# Variants of a minibinder against a YbgC/FadM family acyl-CoA thioesterase

The binder covered a patch of strands, loops and helix on a YbgC/FadM family acyl-CoA thioesterase from Eubacteriales, a surface where nonpolar side chains lay among lysines and an arginine. All structures here were computed, and every gain, loss or tie was a computational estimate, not a measurement.

Target sequence: MEIKPYLRRPQFYETDGMSIIWHGNYVRWMEEARTDFMDQLGFPYSRAVEAGIDFALTDISCKYRAMTRFGEELAITVFIRRLSPAKLELGYEMREASTGELKAEGTSGHFFYDRAKGRPVALKKALPEVYRLLEALTTPD

Starting binder, 77 residues: GPNGHLMTPADHNQLVREGKALYRRLRRGLDVEETIDRVFDAIEARAAEYDDPNIEDKVRLVQADLQDAADDIEAAR

Predicted structure:
Amino acid sequence: MEIKPYLRRPQFYETDGMSIIWHGNYVRWMEEARTDFMDQLGFPYSRAVEAGIDFALTDISCKYRAMTRFGEELAITVFIRRLSPAKLELGYEMREASTGELKAEGTSGHFFYDRAKGRPVALKKALPEVYRLLEALTTPD
Amino acid sequence: GPNGHLMTPADHNQLVREGKALYRRLRRGLDVEETIDRVFDAIEARAAEYDDPNIEDKVRLVQADLQDAADDIEAAR
Repeated sequence: MEIKPYLRRPQFYETDGMSIIWHGNYVRWMEEARTDFMDQLGFPYSRAVEAGIDFALTDISCKYRAMTRFGEELAITVFIRRLSPAKLELGYEMREASTGELKAEGTSGHFFYDRAKGRPVALKKALPEVYRLLEALTTPD
Repeated sequence: GPNGHLMTPADHNQLVREGKALYRRLRRGLDVEETIDRVFDAIEARAAEYDDPNIEDKVRLVQADLQDAADDIEAAR
């Protein structure tokens, strides 16, 4: 299975009123890309909610490399940095779509959370099919 | 203050070590699900030792590590 980059065109309301994208938007864009990543896996967050399992965010980081301006388009690649039965770490590369220029890069840390119990759970046990899909992306076929 | 402190990475690692020891001890007499529940209870009780605005998140991170550790212990049995 091949995961395609998430394409995002910054909107004018996301600028500082001139042409430069406000830094906080990168965190929102990472969330959008993460949602798209899960959709492409065939496990949208709506299905996780139905199963009572949350992918709880524990940390998020963004390192800014170059300014993104209004009129540019970002291609955001999401990849798995680490996967364990109870935890998931994602990486993000945010590049200008036409040139490949790296604009930002990020990481996010997650654990799997049983909403009813209010405690972590092993995804491998709770949603084994989803765990298998994620595992397939961390090892070559 | 004099009654509490932030939970440090060293505290995290110590709680994971203690939780693993507790897991192994309880597992001799309880099934996996009850054992992990009791270990998680013990970690949550330790939260009161800290004066940390992020203590709930930090406890969950310890518990997540212990969930992984429990899986490793069971795989080795």

At the start, binder helix 2 faced target R119 with F40, D41 and E44, and target K125 with E33. On binder helix 3, R60, L61, Q63 and A64 lay around target F111 and P120, while D65 paired with target K87. Further along, binder Q67, D68 and D71 met target S84, P85, A86 and A122. Each variant was made from the best design so far, called the current lead, and compared with it.

1. The predicted interface with D41I and Q67W was far better than that of the starting design. On binder helix 3, Q67 had rested against target A86 and A122; the tryptophan spread over target P120, V121, A122 and K125 and hydrogen-bonded to the P120 backbone. Binder positions 41 and 44 lost their salt bridges to target R119, while E33 and D71 gained bridges to target K117 and K124, respectively. The broader packing may explain the gain, but neither mutation was tested alone. Both were carried forward.

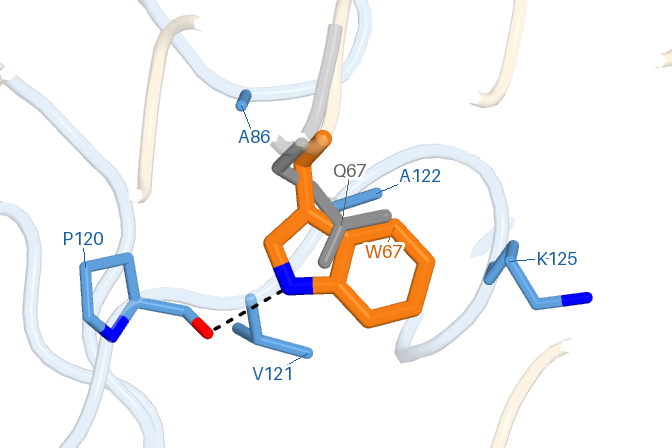
Binder Q67W beside target A86, P120, V121, A122 and K125, with the old side chain in gray, the new one in orange and target residues in blue. Dashes in these pictures mark polar contacts in a single prediction; some don't hold up in repeat predictions, and the text doesn't count them.

2. The I36F variant was dropped, as it was predicted to bind far worse. I36, on binder helix 2, had only grazed target R119, and the phenylalanine found no lasting contact. Binder R60 shifted from the backbone of target G118 to target Y113, and binder A64 lost target F111. The larger ring may have disturbed how the binder's helices sat together.

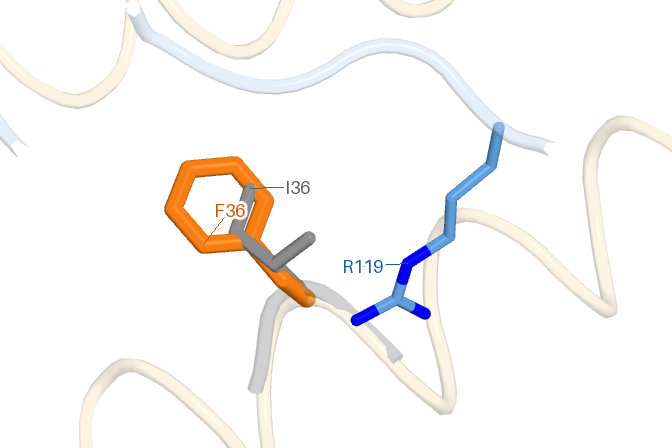
Binder I36F near target R119.

3. The mutations were L61E and A64L, and the binder's expected hold on the target became far looser. In the current lead, these helix 3 positions covered target T58, K87 and F111. The variant could not be placed reliably, so its contacts were unknown. A charge against an aromatic ring, extra bulk in a tight space, or both could have been responsible.

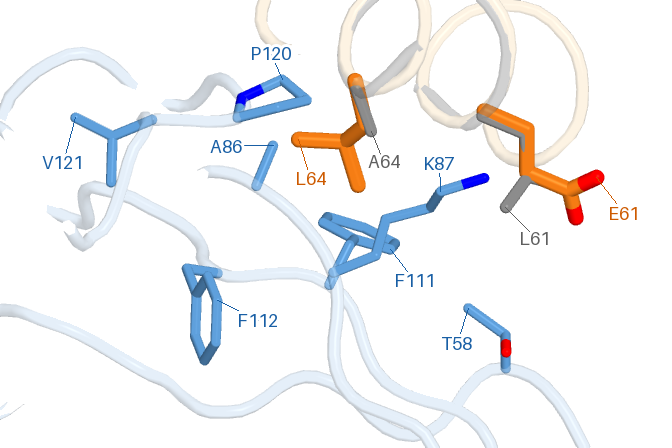
Binder L61E and A64L laid onto the earlier design's pose, with target residues including T58, K87, F111 and P120.

4. By the model's reckoning, F40L made a weaker binder than the current lead. Both side chains at this helix 2 position lay against target R119, but a flat ring may suit the arginine better than a branched leucine does. Binder D37 gained a salt bridge to target K117, and binder R60 again traded target G118 for Y113. F40 was retained.

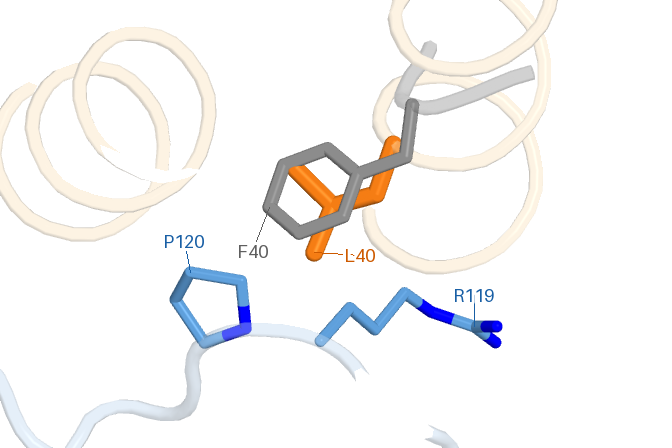
Binder F40L with target R119 and P120.

5. With R60F, the modelled interface was likely better than the current lead's. The arginine on binder helix 3 had lain on target F111 and P120 and hydrogen-bonded to the G118 backbone. Phenylalanine gave up that bond, kept the packing and added target Y113 and R119. An aromatic ring apparently suited this cluster of target rings better than a flexible, charged chain. The variant became the current lead.

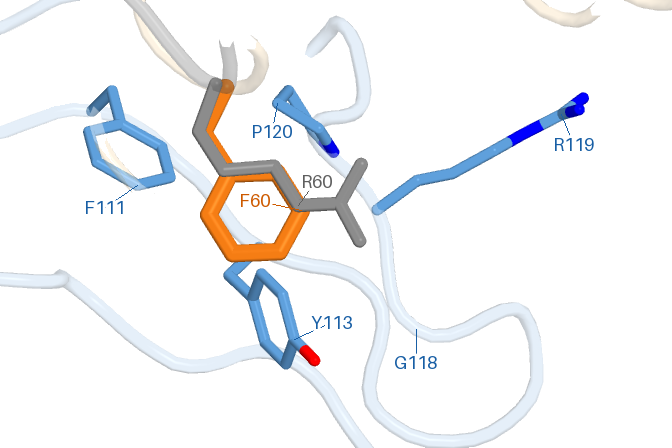
Binder R60F among target F111, Y113, G118, R119 and P120.

6. The D57M and W67L variant was a keeper, predicted to bind better. On binder helix 3, D57 had lacked a stable partner, whereas methionine reached target F111. Leucine at 67 retained target P120 and V121 and added A86, giving up A122, K125 and the backbone hydrogen bond. Binder D68 stopped packing against target A86. Both new side chains met nonpolar surface, and both went forward without their contributions being separated.

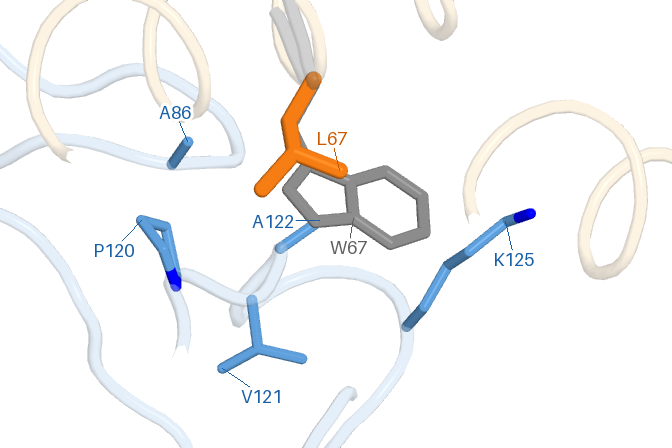
Binder W67L beside target A86, P120, V121, A122 and K125.

7. F60L and D68S came together, and their computed effect was a far looser hold. Leucine touched target F111, Y113 and P120, as binder F60 had. Serine kept the hydrogen bond from binder position 68 to target S84 but lost the one to the A86 backbone. The missing ring or the missing bond could have mattered, and a restored bridge from binder E44 to target R119 did not compensate.

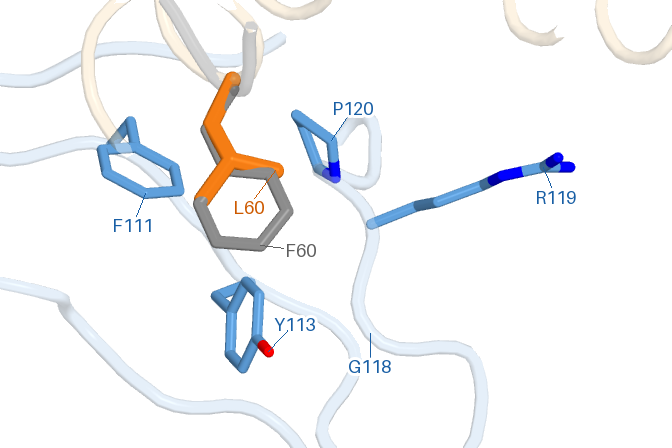
Binder F60L among target F111, Y113, G118, R119 and P120.

8. The model rated the E33H and L67P variant a far weaker binder than the current lead. Binder E33 had only brushed target K125, while L67 had sat against target A86, P120 and V121. No dependable pose emerged. Proline lacks the backbone hydrogen that a helix relies on and may have distorted helix 3, although a cost from the histidine could not be excluded.

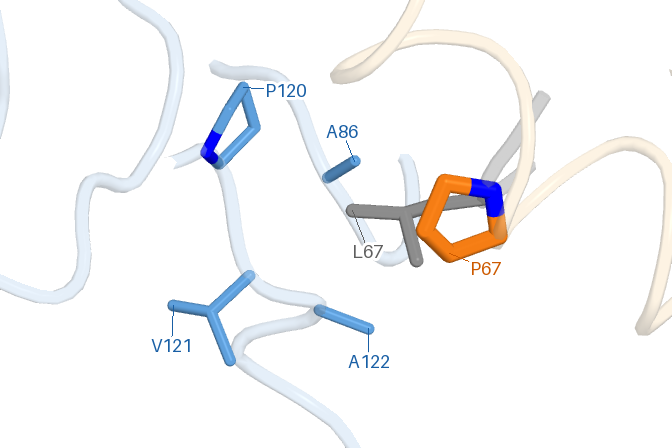
Binder L67P laid onto the earlier design's pose, beside target A86, P120, V121 and A122.

9. The computed interface for D68I was likely worse than that of the current lead. On binder helix 3, aspartate had hydrogen-bonded to target S84 and the backbone of A86. Isoleucine lay against target S84, P85, A86 and K87 but could make neither bond. This suggested that the site valued a hydrogen-bond acceptor above wider nonpolar coverage.

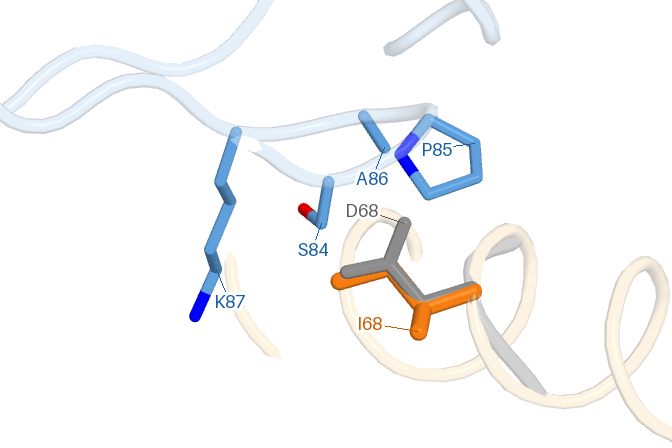
Binder D68I with target S84, P85, A86 and K87.

10. The D37E variant brought no real gain or loss in predicted binding. Either acid at this helix 2 position formed a salt bridge with target R119, whose flexible side chain presumably accommodated the extra length. Binder E44 also gained a bridge to that arginine, without evident benefit. The current lead kept D37.

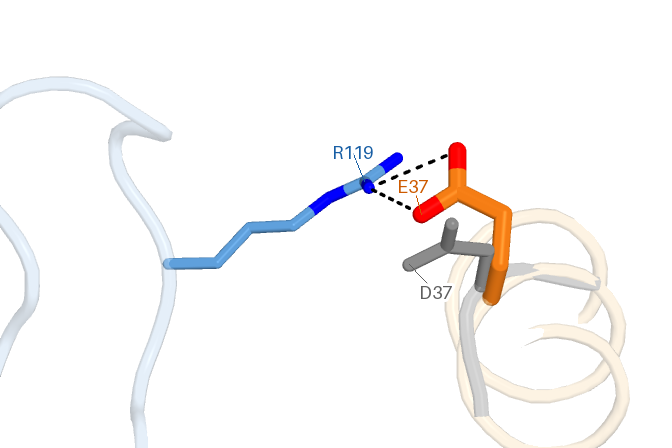
Binder D37E with target R119.

11. The mutations were E33Q and L67K, and the modelled hold was far looser. Binder E33 had made only glancing contact with target K125, whereas L67 had covered the nonpolar target residues A86, P120 and V121. The variant's placement was too uncertain to assign new contacts. Burying a lysine on that patch would plausibly be costly, but the pairing left the cause unresolved.

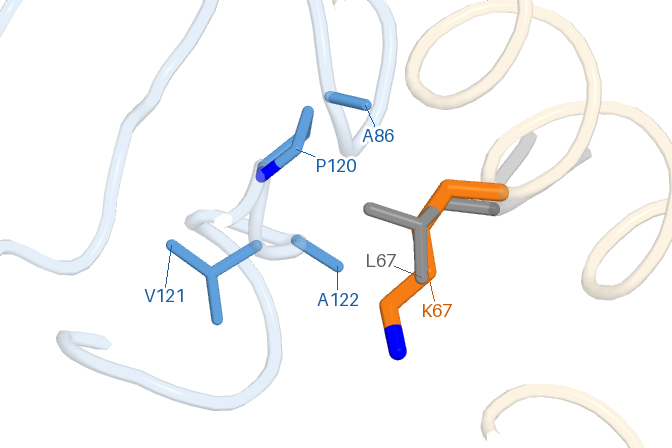
Binder L67K beside target A86, P120, V121 and A122.

12. As modelled, the D71G variant bound more weakly than the current lead. D71, late in binder helix 3, had packed against target P85 and K124 and formed a salt bridge with the lysine. Glycine kept none of this, though binder D68 regained packing on target A86. The lost contacts and glycine's low preference for helices could both have contributed.

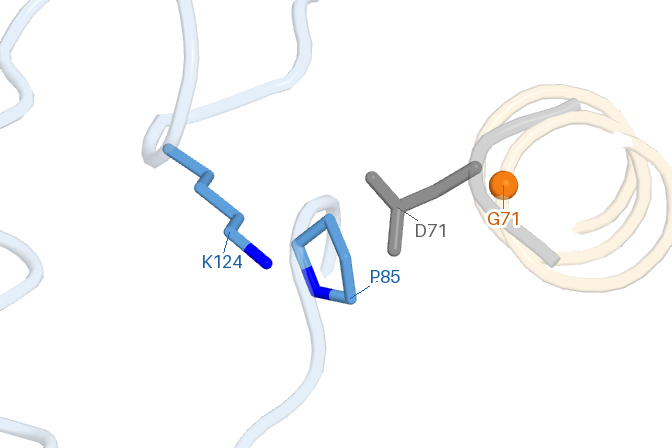
Binder D71G with target P85 and K124.

13. For L67K with D71N, the predicted interface was far worse than the current lead's. The binder's lysine touched target A86, V121 and A122 but lost leucine's contact with P120. Asparagine stayed on target P85 and lost K124, salt bridge included. Both mutations made the binder more positive beside a lysine-bearing stretch of the target, which may explain their joint cost.

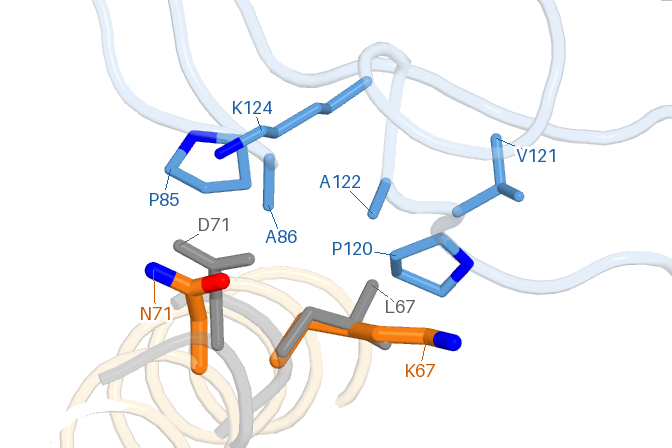
Binder L67K and D71N with target P85, A86, P120, V121, A122 and K124.

14. The F40W variant was set aside, with worse predicted binding. In the current lead, F40 on binder helix 2 touched both target R119 and P120; tryptophan kept only R119. Since the smaller leucine had also fallen short, this position seemed to depend on phenylalanine's particular size and shape.

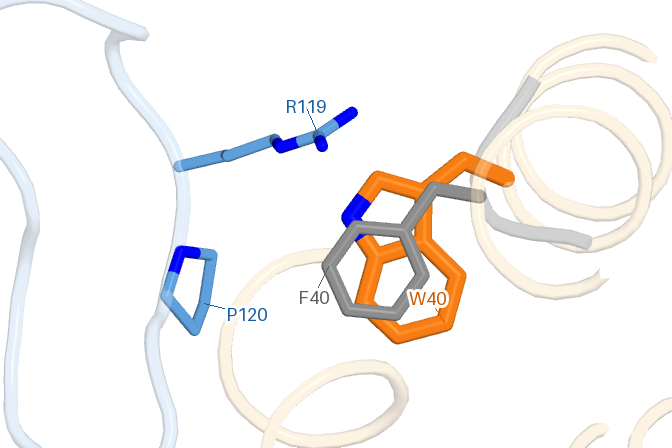
Binder F40W with target R119 and P120.

15. The mutation was A64F, and its expected effect was a far looser hold. Alanine on binder helix 3 had touched target K87, and phenylalanine added target T58, F111 and P120. Binder E33 gained bridges to target K117 and R119, and binder I36 met R119, but binder M57 lost target F111. The added contacts did not explain the decline; the ring may have wedged apart surfaces that alanine let sit close.

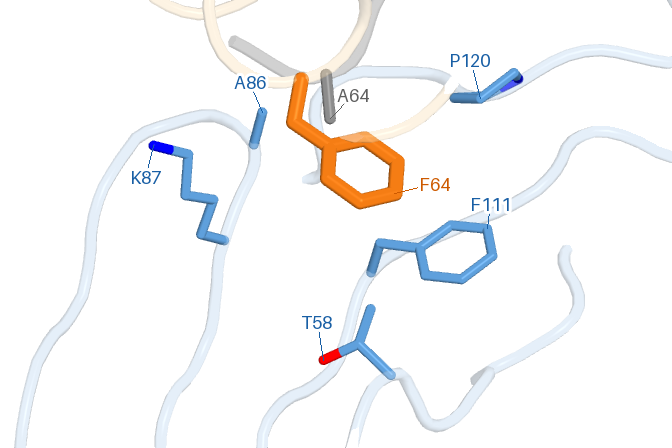
Binder A64F among target T58, A86, K87, F111 and P120.

16. By the model's estimate, D37R with D71E gave a weaker binder than the current lead. On binder helix 2, arginine replaced a salt bridge to target R119 with a faint contact between like charges. On helix 3, glutamate stayed on target P85 and bridged to both K124 and K125, though it no longer packed against K124. The charge reversal seemed the likelier cause, but it was not tested alone.

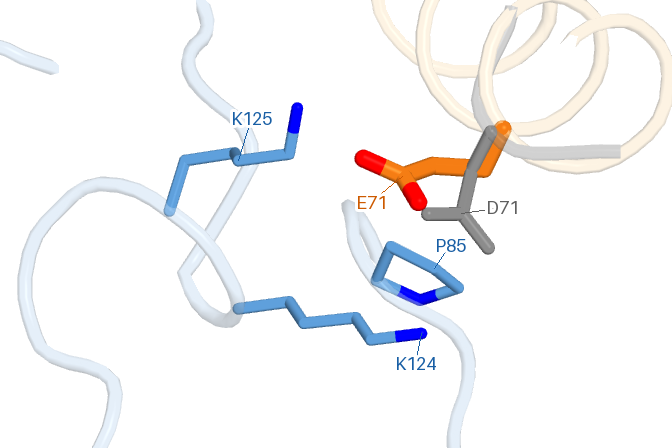
Binder D71E with target P85, K124 and K125.

17. The interface computed for F60V and L61F was far worse than that of the current lead. Valine at binder position 60 kept target F111 and P120 but no longer reached Y113. Phenylalanine at 61 met target T58 and F111, as leucine had, while binder A64 lost target K87. Moving the ring one position along helix 3 apparently did not reproduce its fit.

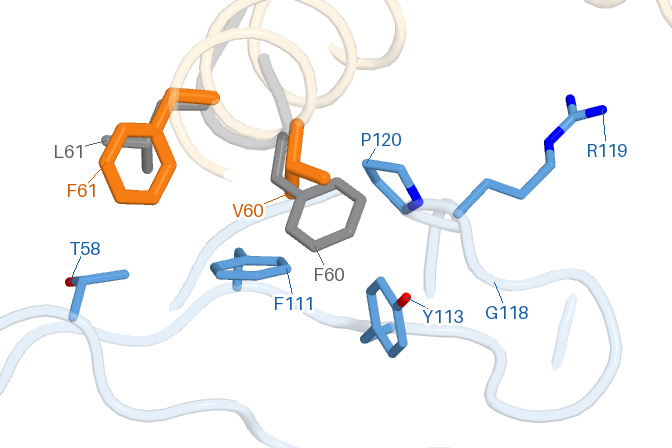
Binder F60V and L61F with target residues including T58, F111, Y113 and P120.

18. The Q63V variant was about even with the current lead in predicted binding. Glutamine and valine on binder helix 3 both rested on target P120, suggesting that the amide was dispensable. Binder E33 gained bridges to target K117 and R119, and binder I36 settled against R119, with no net benefit. The mutation was not carried forward.

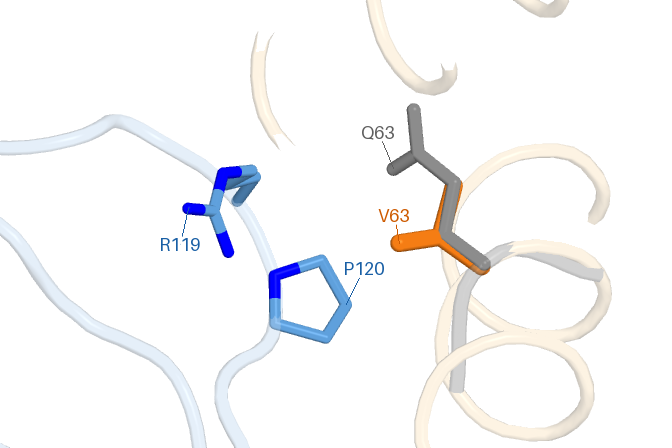
Binder Q63V with target R119 and P120.

The best design overall was variant 6, which differed from the start by D41I, D57M, R60F and Q67L. Its interface was predicted with confidence, and it ranked far above the starting design.

Final binder: GPNGHLMTPADHNQLVREGKALYRRLRRGLDVEETIDRVFIAIEARAAEYDDPNIEMKVFLVQADLLDAADDIEAAR

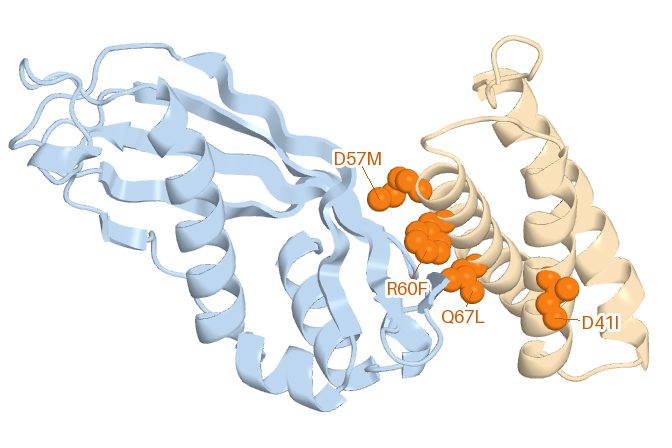
The whole final complex, with the target in pale blue, the binder in pale orange and the side chains that differ from the start as orange spheres.

The predictions favored a binder whose helix 3 laid a nonpolar face across the target. That meant phenylalanine at 60 against target F111, Y113 and P120, leucine at 61 against target T58 and F111, and a small alanine at 64. The best design also had methionine at 57 on target F111 and leucine at 67 on target A86, P120 and V121, although those two arrived together. On binder helix 2, phenylalanine at 40 was preferred to leucine or tryptophan.

Around that face, the favored design used acids: binder D68 hydrogen-bonded to target S84 and the A86 backbone, and binder D37, D65 and D71 paired with target R119, K87 and K124, respectively. D65 was never varied, while binder position 37 tolerated glutamate and 63 tolerated valine. The predictions went against phenylalanine at binder positions 36 and 64, isoleucine at 68 and glycine at 71. On the weaker evidence of paired mutations, they also disfavored smaller side chains at 60, an acid at 61, proline at 67 and positive charge at 37 or 67.